Shaping a small helical binder for a TetR family repressor

The target is the acrAB operon transcriptional repressor from Paraburkholderia, a member of the TetR/AcrR family. The binding site runs along a helical surface that mixes hydrophobic and charged side chains, with loops on its flanks.

Target sequence: MKRKLQGLATREKLLDSAECLFFERGVASTTLEDIARAGGMTRGAIYGHFTNKWSLVSALFERSELPLDAFTVCGAEAAIATIDALRVELERRLVDVLRIGRKRRLYSIALSTTEIDGDCTLPASMFRESALLAQYSIETTLVRIAKPPGTSEDLDYAFEATFIHACLTGDFRRSLIIPPPAGAEKLLAGKIVRKALSSWFIESPSLFAARGGLASEAGIRR

Starting binder, 85 residues: MMTKEEQIKEVRKEGKEFFKEIKKEEKKRGASEEELKILERVFNQALDLYIEDVEKNGKDVDFKELKNMKNMYLKFFRKSVREIR

The binder meets the site with its second and third helices, and each trial makes one change to the best design so far. All structures, and all verdicts on whether binding rises, falls or holds, are computed rather than measured.

Binder E83, on helix 3, has no steady contact with the target. Would you agree that E83→Q makes a better binder? The prediction disagrees: the two are about equal. Glutamine finds no lasting partner either, so removing the charge probably matters little here. The starting design stays.

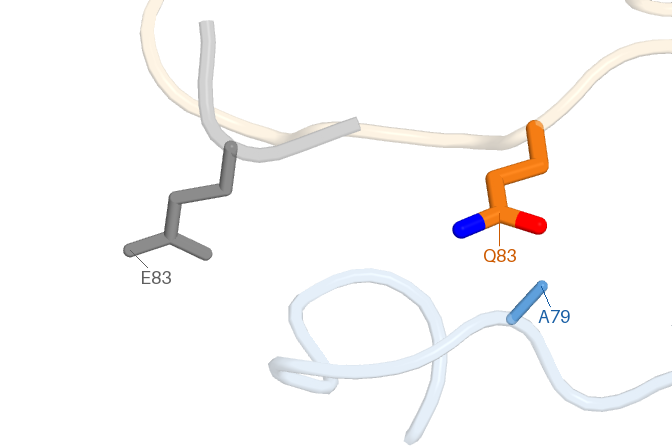
E83→Q near target A79, with the old side chain in gray, the new one in orange and the target residue in blue. Here and below, any dashes link polar atoms that lie close in one sampled model; the text follows the consensus of the predictions, so the two can differ.

Binder E65, also on helix 3, rests against target L122. Does binding get worse or better with E65→K? Worse, the prediction says. The lysine gains a hydrogen bond to target S125 and a salt bridge with target E129, but the binder shifts and loses contacts elsewhere, including the hydrogen bond from its E26 to target Y136. The rearrangement may cost more than the new pairs return.

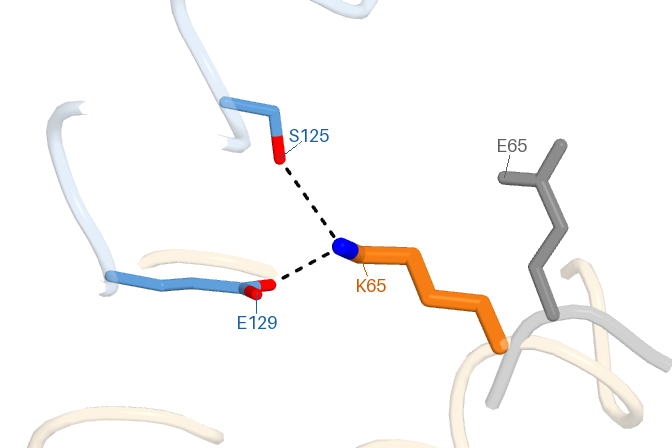
E65→K, shown with target S125 and E129.

On helix 2, binder A46 only grazes target E129 and L132. Does A46→L hurt or help? Neither, as computed. Leucine reaches target E129, L132 and L133, but the binder moves, and its V42 loses touch with target L132. The larger side chain seems to trade one set of contacts for another, and alanine stays.

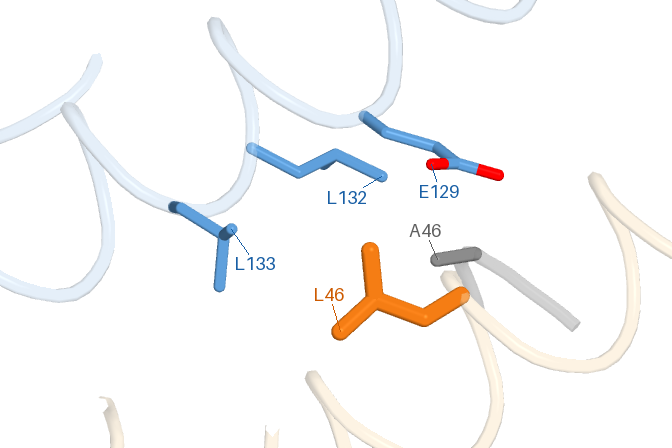
A46→L, shown with target E129, L132 and L133.

Binder F76, on helix 3, lies against target L66, P67, C74 and L133. Is the F76→K variant a better binder? No, it is predicted to bind worse. Lysine forms hydrogen bonds to the backbone of target F61, S64 and L66. A charge is costly to pull out of water into such oily surroundings, and these bonds probably fail to repay it.

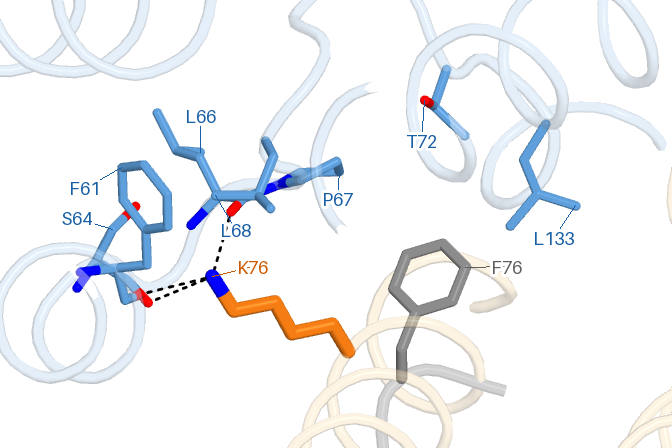
F76→K among target F61, S64, L66, P67, L68, T72 and L133.

Binder Y73, a turn earlier on helix 3, touches target L66 and E129. Which way does binding go with Y73→F? It is predicted to improve, and the change is carried forward. Without its hydroxyl, the ring settles against target L133, while binder F77 picks up target Y136. A purely hydrophobic ring plausibly suits this leucine surface better than one with a polar tip.

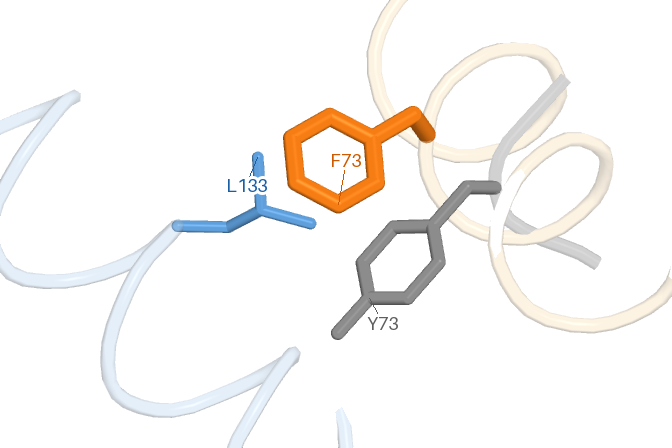
Y73→F, shown with target L133.

Binder R41, on helix 2, forms a salt bridge with target E139. Does R41→H help or hurt? It hurts predicted binding badly. Histidine, shorter and mostly uncharged, leans on target Y136 instead. The binder shifts, and the salt bridges from its E34 and E35 to target K147 and R144 also break. Arginine likely helps hold this whole charged stretch in register.

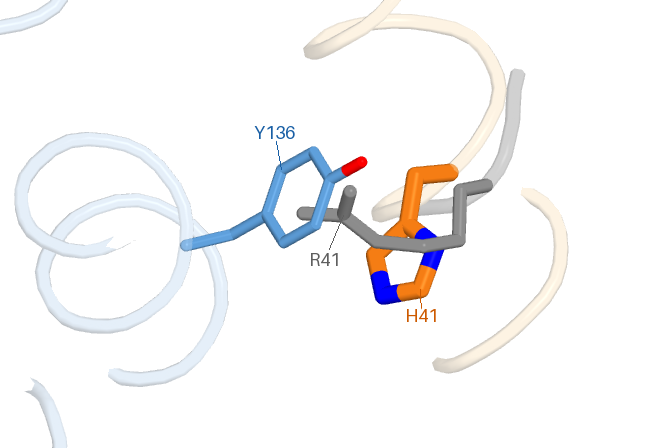
R41→H, shown with target Y136.

Farther along helix 2, binder Y50 just brushes target R128. Would you agree that Y50→F improves on the best design so far? The computed result is about a tie. The binder shifts, but phenylalanine makes the same glancing contact, which suggests that the hydroxyl contributes little. Tyrosine stays.

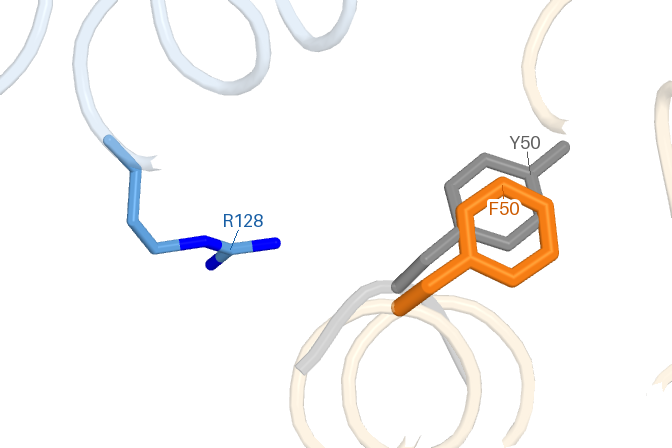
Y50→F, shown with target R128.

Next door, binder L49 sits against target R128. Is binding worse or better with L49→Y? Most likely neither, going by the prediction. Tyrosine lies against the same arginine and finds no new partner. Either side chain apparently offers enough surface here, and leucine is kept.

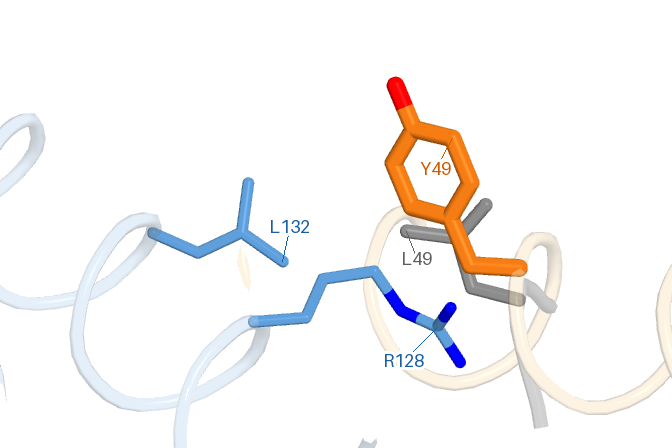
L49→Y, shown with target R128 and L132.

Binder L39, on helix 2, presses against target Y136. Does L39→V hurt or help? It hurts modelled binding. Valine still touches that tyrosine, so the contacts alone do not explain the loss. Its shorter reach may loosen the fit, or its branching next to the backbone may suit the helix less well.

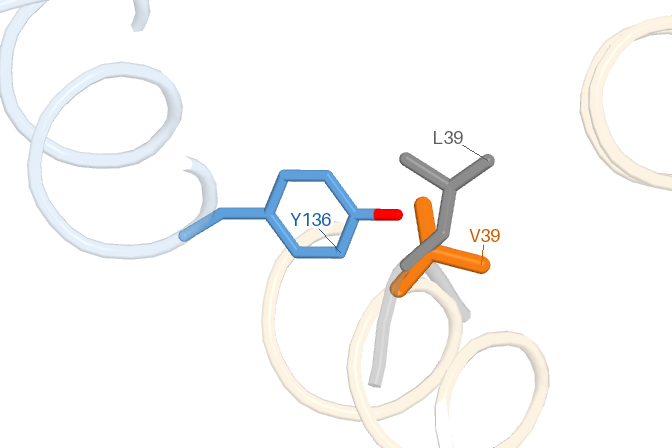
L39→V, shown with target Y136.

On helix 3, binder S80 touches target C74. Does S80→T make a better binder? Yes, it is predicted to bind better, and it joins Y73→F in the best design so far. Threonine meets target L133, and the binder shifts so that its V42 reaches that leucine too and its F73 meets target E129. The added methyl group may favor a snugger seat along the target helix.

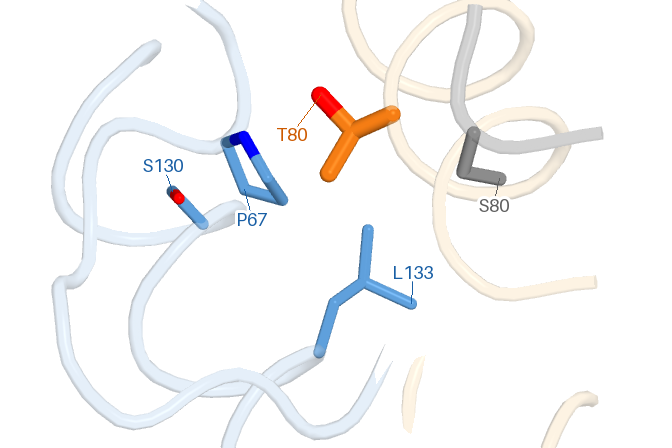
S80→T, shown with target P67, S130 and L133.

In this new arrangement, binder F76 contacts target L66, L68 and M126. Does binding fall or rise with F76→N? It is predicted to stay about level, so phenylalanine remains. Asparagine only skims target M126 and E129, while binder D53 gains a hydrogen bond to target S125. That bond may offset the lost packing; in any case, the ring appears less necessary than its contacts suggest.

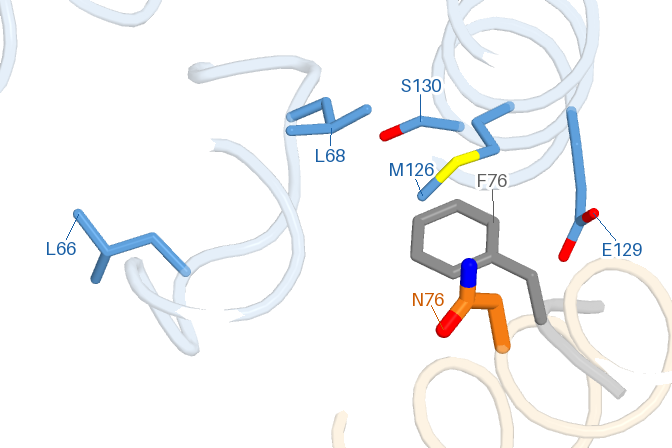
F76→N among target L66, L68, M126, E129 and S130.

Binder Y50, on helix 2, now lightly touches target S125. With T80 in the binder, does Y50→F help or hurt? Neither, by the prediction. Phenylalanine keeps the faint contact, and new hydrogen bonds from binder D53 and N57 to target S125 and T121 bring no clear gain. The hydroxyl again seems dispensable, but the change is not kept.

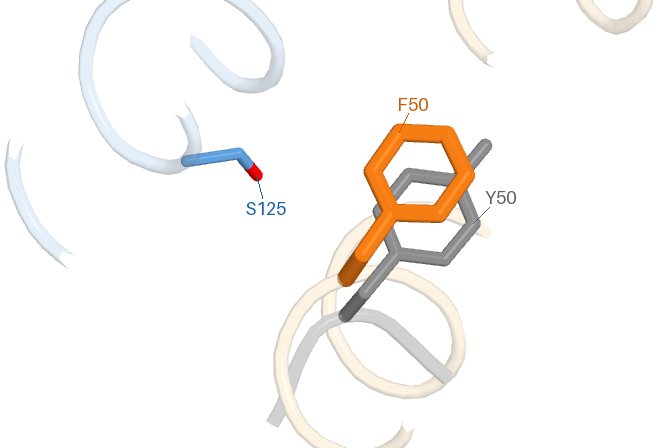
Y50→F, shown with target S125.

Binder K79, on helix 3, lies against target L66. Would you agree that the K79→E variant binds better? The prediction disagrees strongly: it binds far worse. Glutamate hardly reaches target C74 and G75, and the binder shifts, parting its V42 from target L133. In the starting design this lysine pairs with target E65, so a negative charge may be unwelcome near that acidic residue.

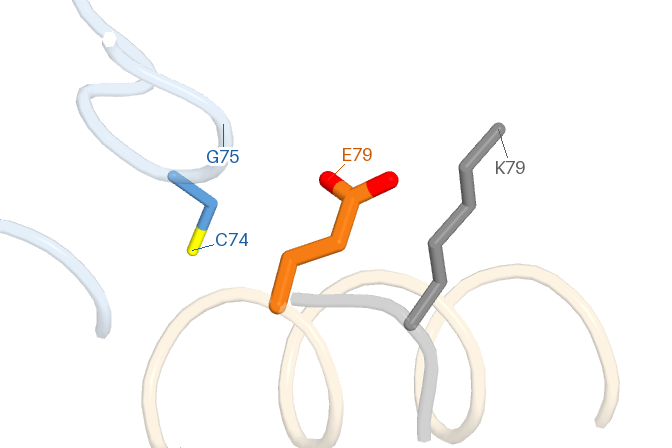
K79→E, shown with target C74 and G75.

Back at binder F76, the ring rests on target L66, L68 and M126. Does binding get worse or better with F76→V? Far worse, as modelled. Valine touches target T72 and L133 instead, and the binder moves, losing contacts made by its E35, V42 and M72. Since asparagine is tolerated, losing the ring is unlikely to be the whole cause. Valine's branched shape may strain the helix or draw it into a poorer position.

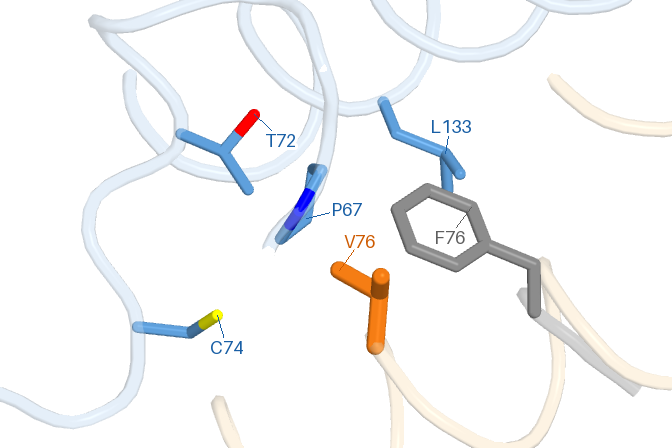
F76→V among target P67, T72, C74 and L133.

Binder N57, on helix 2, meets G118 and C120 in a target loop. Does N57→H hurt or help? Neither, in the computed comparison. Histidine keeps only the contact with target G118, and binder E34 loses touch with target V143. This edge of the interface seems forgiving, and asparagine stays.

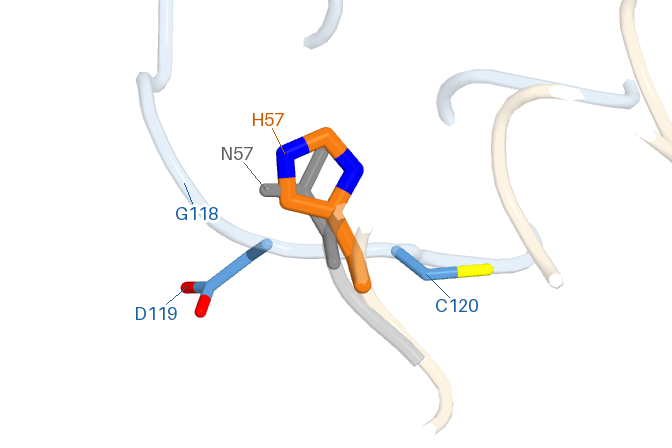
N57→H, shown with target G118, D119 and C120.

Near the other end of helix 2, binder E35 touches target T140 and forms a salt bridge with target R144. Is the E35→D variant a better binder? No, it is predicted to be far worse. Aspartate still touches the threonine, but the salt bridge is gone and the binder shifts. The charge is the same, so the likely problem is reach: aspartate is one carbon shorter.

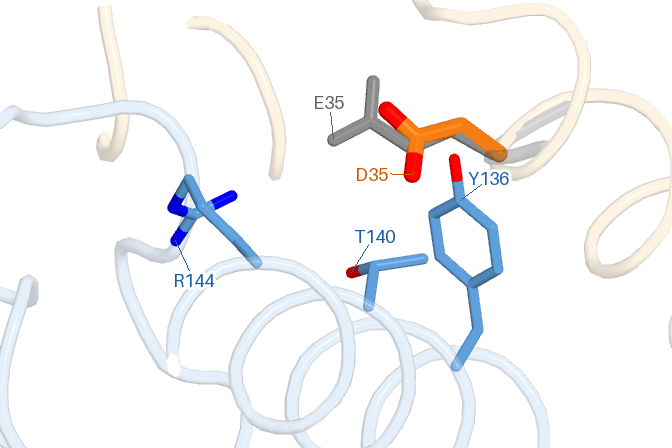
E35→D, shown with target Y136, T140 and R144.

Binder Y50, on helix 2, still makes only a passing contact with target S125. Is binding worse or better with Y50→H? It is expected to be far worse. Histidine forms a hydrogen bond to target E129, but the binder shifts, and its V42 and F73 lose target L133 and E129, respectively. Since phenylalanine is tolerated, a larger, less polar ring may be what supports the binder's fold or placement.

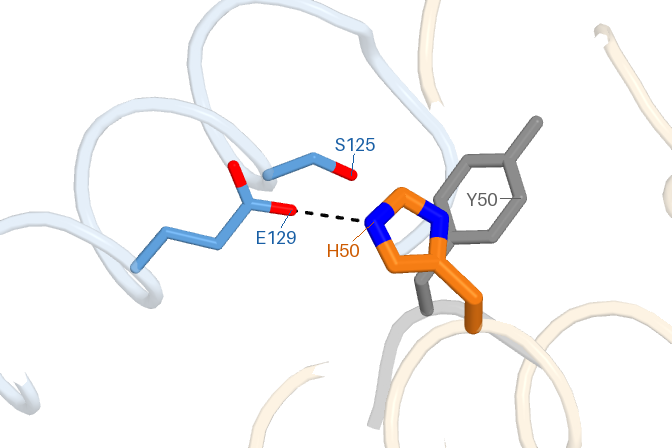
Y50→H, shown with target S125 and E129.

The best design overall carries Y73→F and S80→T. It is predicted to bind far better than the starting design, and its interface is modelled with confidence.

Final sequence: MMTKEEQIKEVRKEGKEFFKEIKKEEKKRGASEEELKILERVFNQALDLYIEDVEKNGKDVDFKELKNMKNMFLKFFRKTVREIR

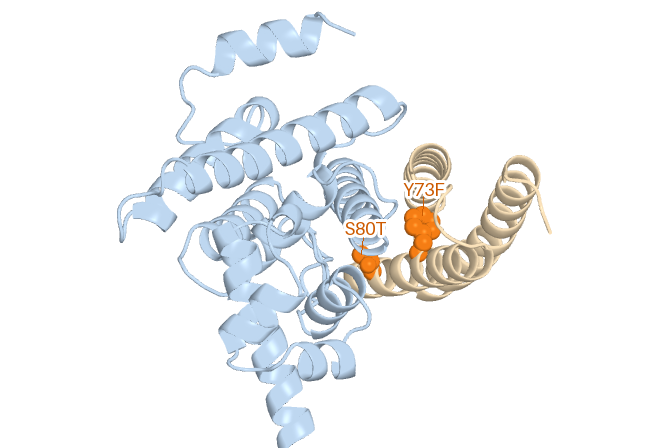
The whole final complex, with the target in pale blue, the binder in pale orange and the side chains changed by Y73→F and S80→T as orange spheres.

For this target, the predictions favor a hydrophobic center with well-matched charges beside it. On binder helix 2, I38, L39 and V42 together cover target L132, L133 and Y136, with leucine preferred over valine at position 39. On helix 3, binder F77, T80, V81 and I84 gather around target L133. Small steps toward a less polar face are favored on this helix: phenylalanine over tyrosine at 73, and threonine over serine at 80.

The favored charged side chains are long ones. Binder E34, E35 and R41 pair with target K147, R144 and E139, respectively, and the predictions argue strongly against aspartate at binder position 35 or histidine at 41. They also favor keeping the charges of binder E65 and K79 over reversing them.

Binder positions 46, 49, 57 and 83 accept the substitutions tried, with no predicted gain. Position 50 takes tyrosine or phenylalanine but not histidine, and position 76 takes phenylalanine or asparagine, with lysine and valine best avoided. Throughout, the predictions give little reason to chase a new hydrogen bond or salt bridge that disturbs the contacts along the rest of the interface.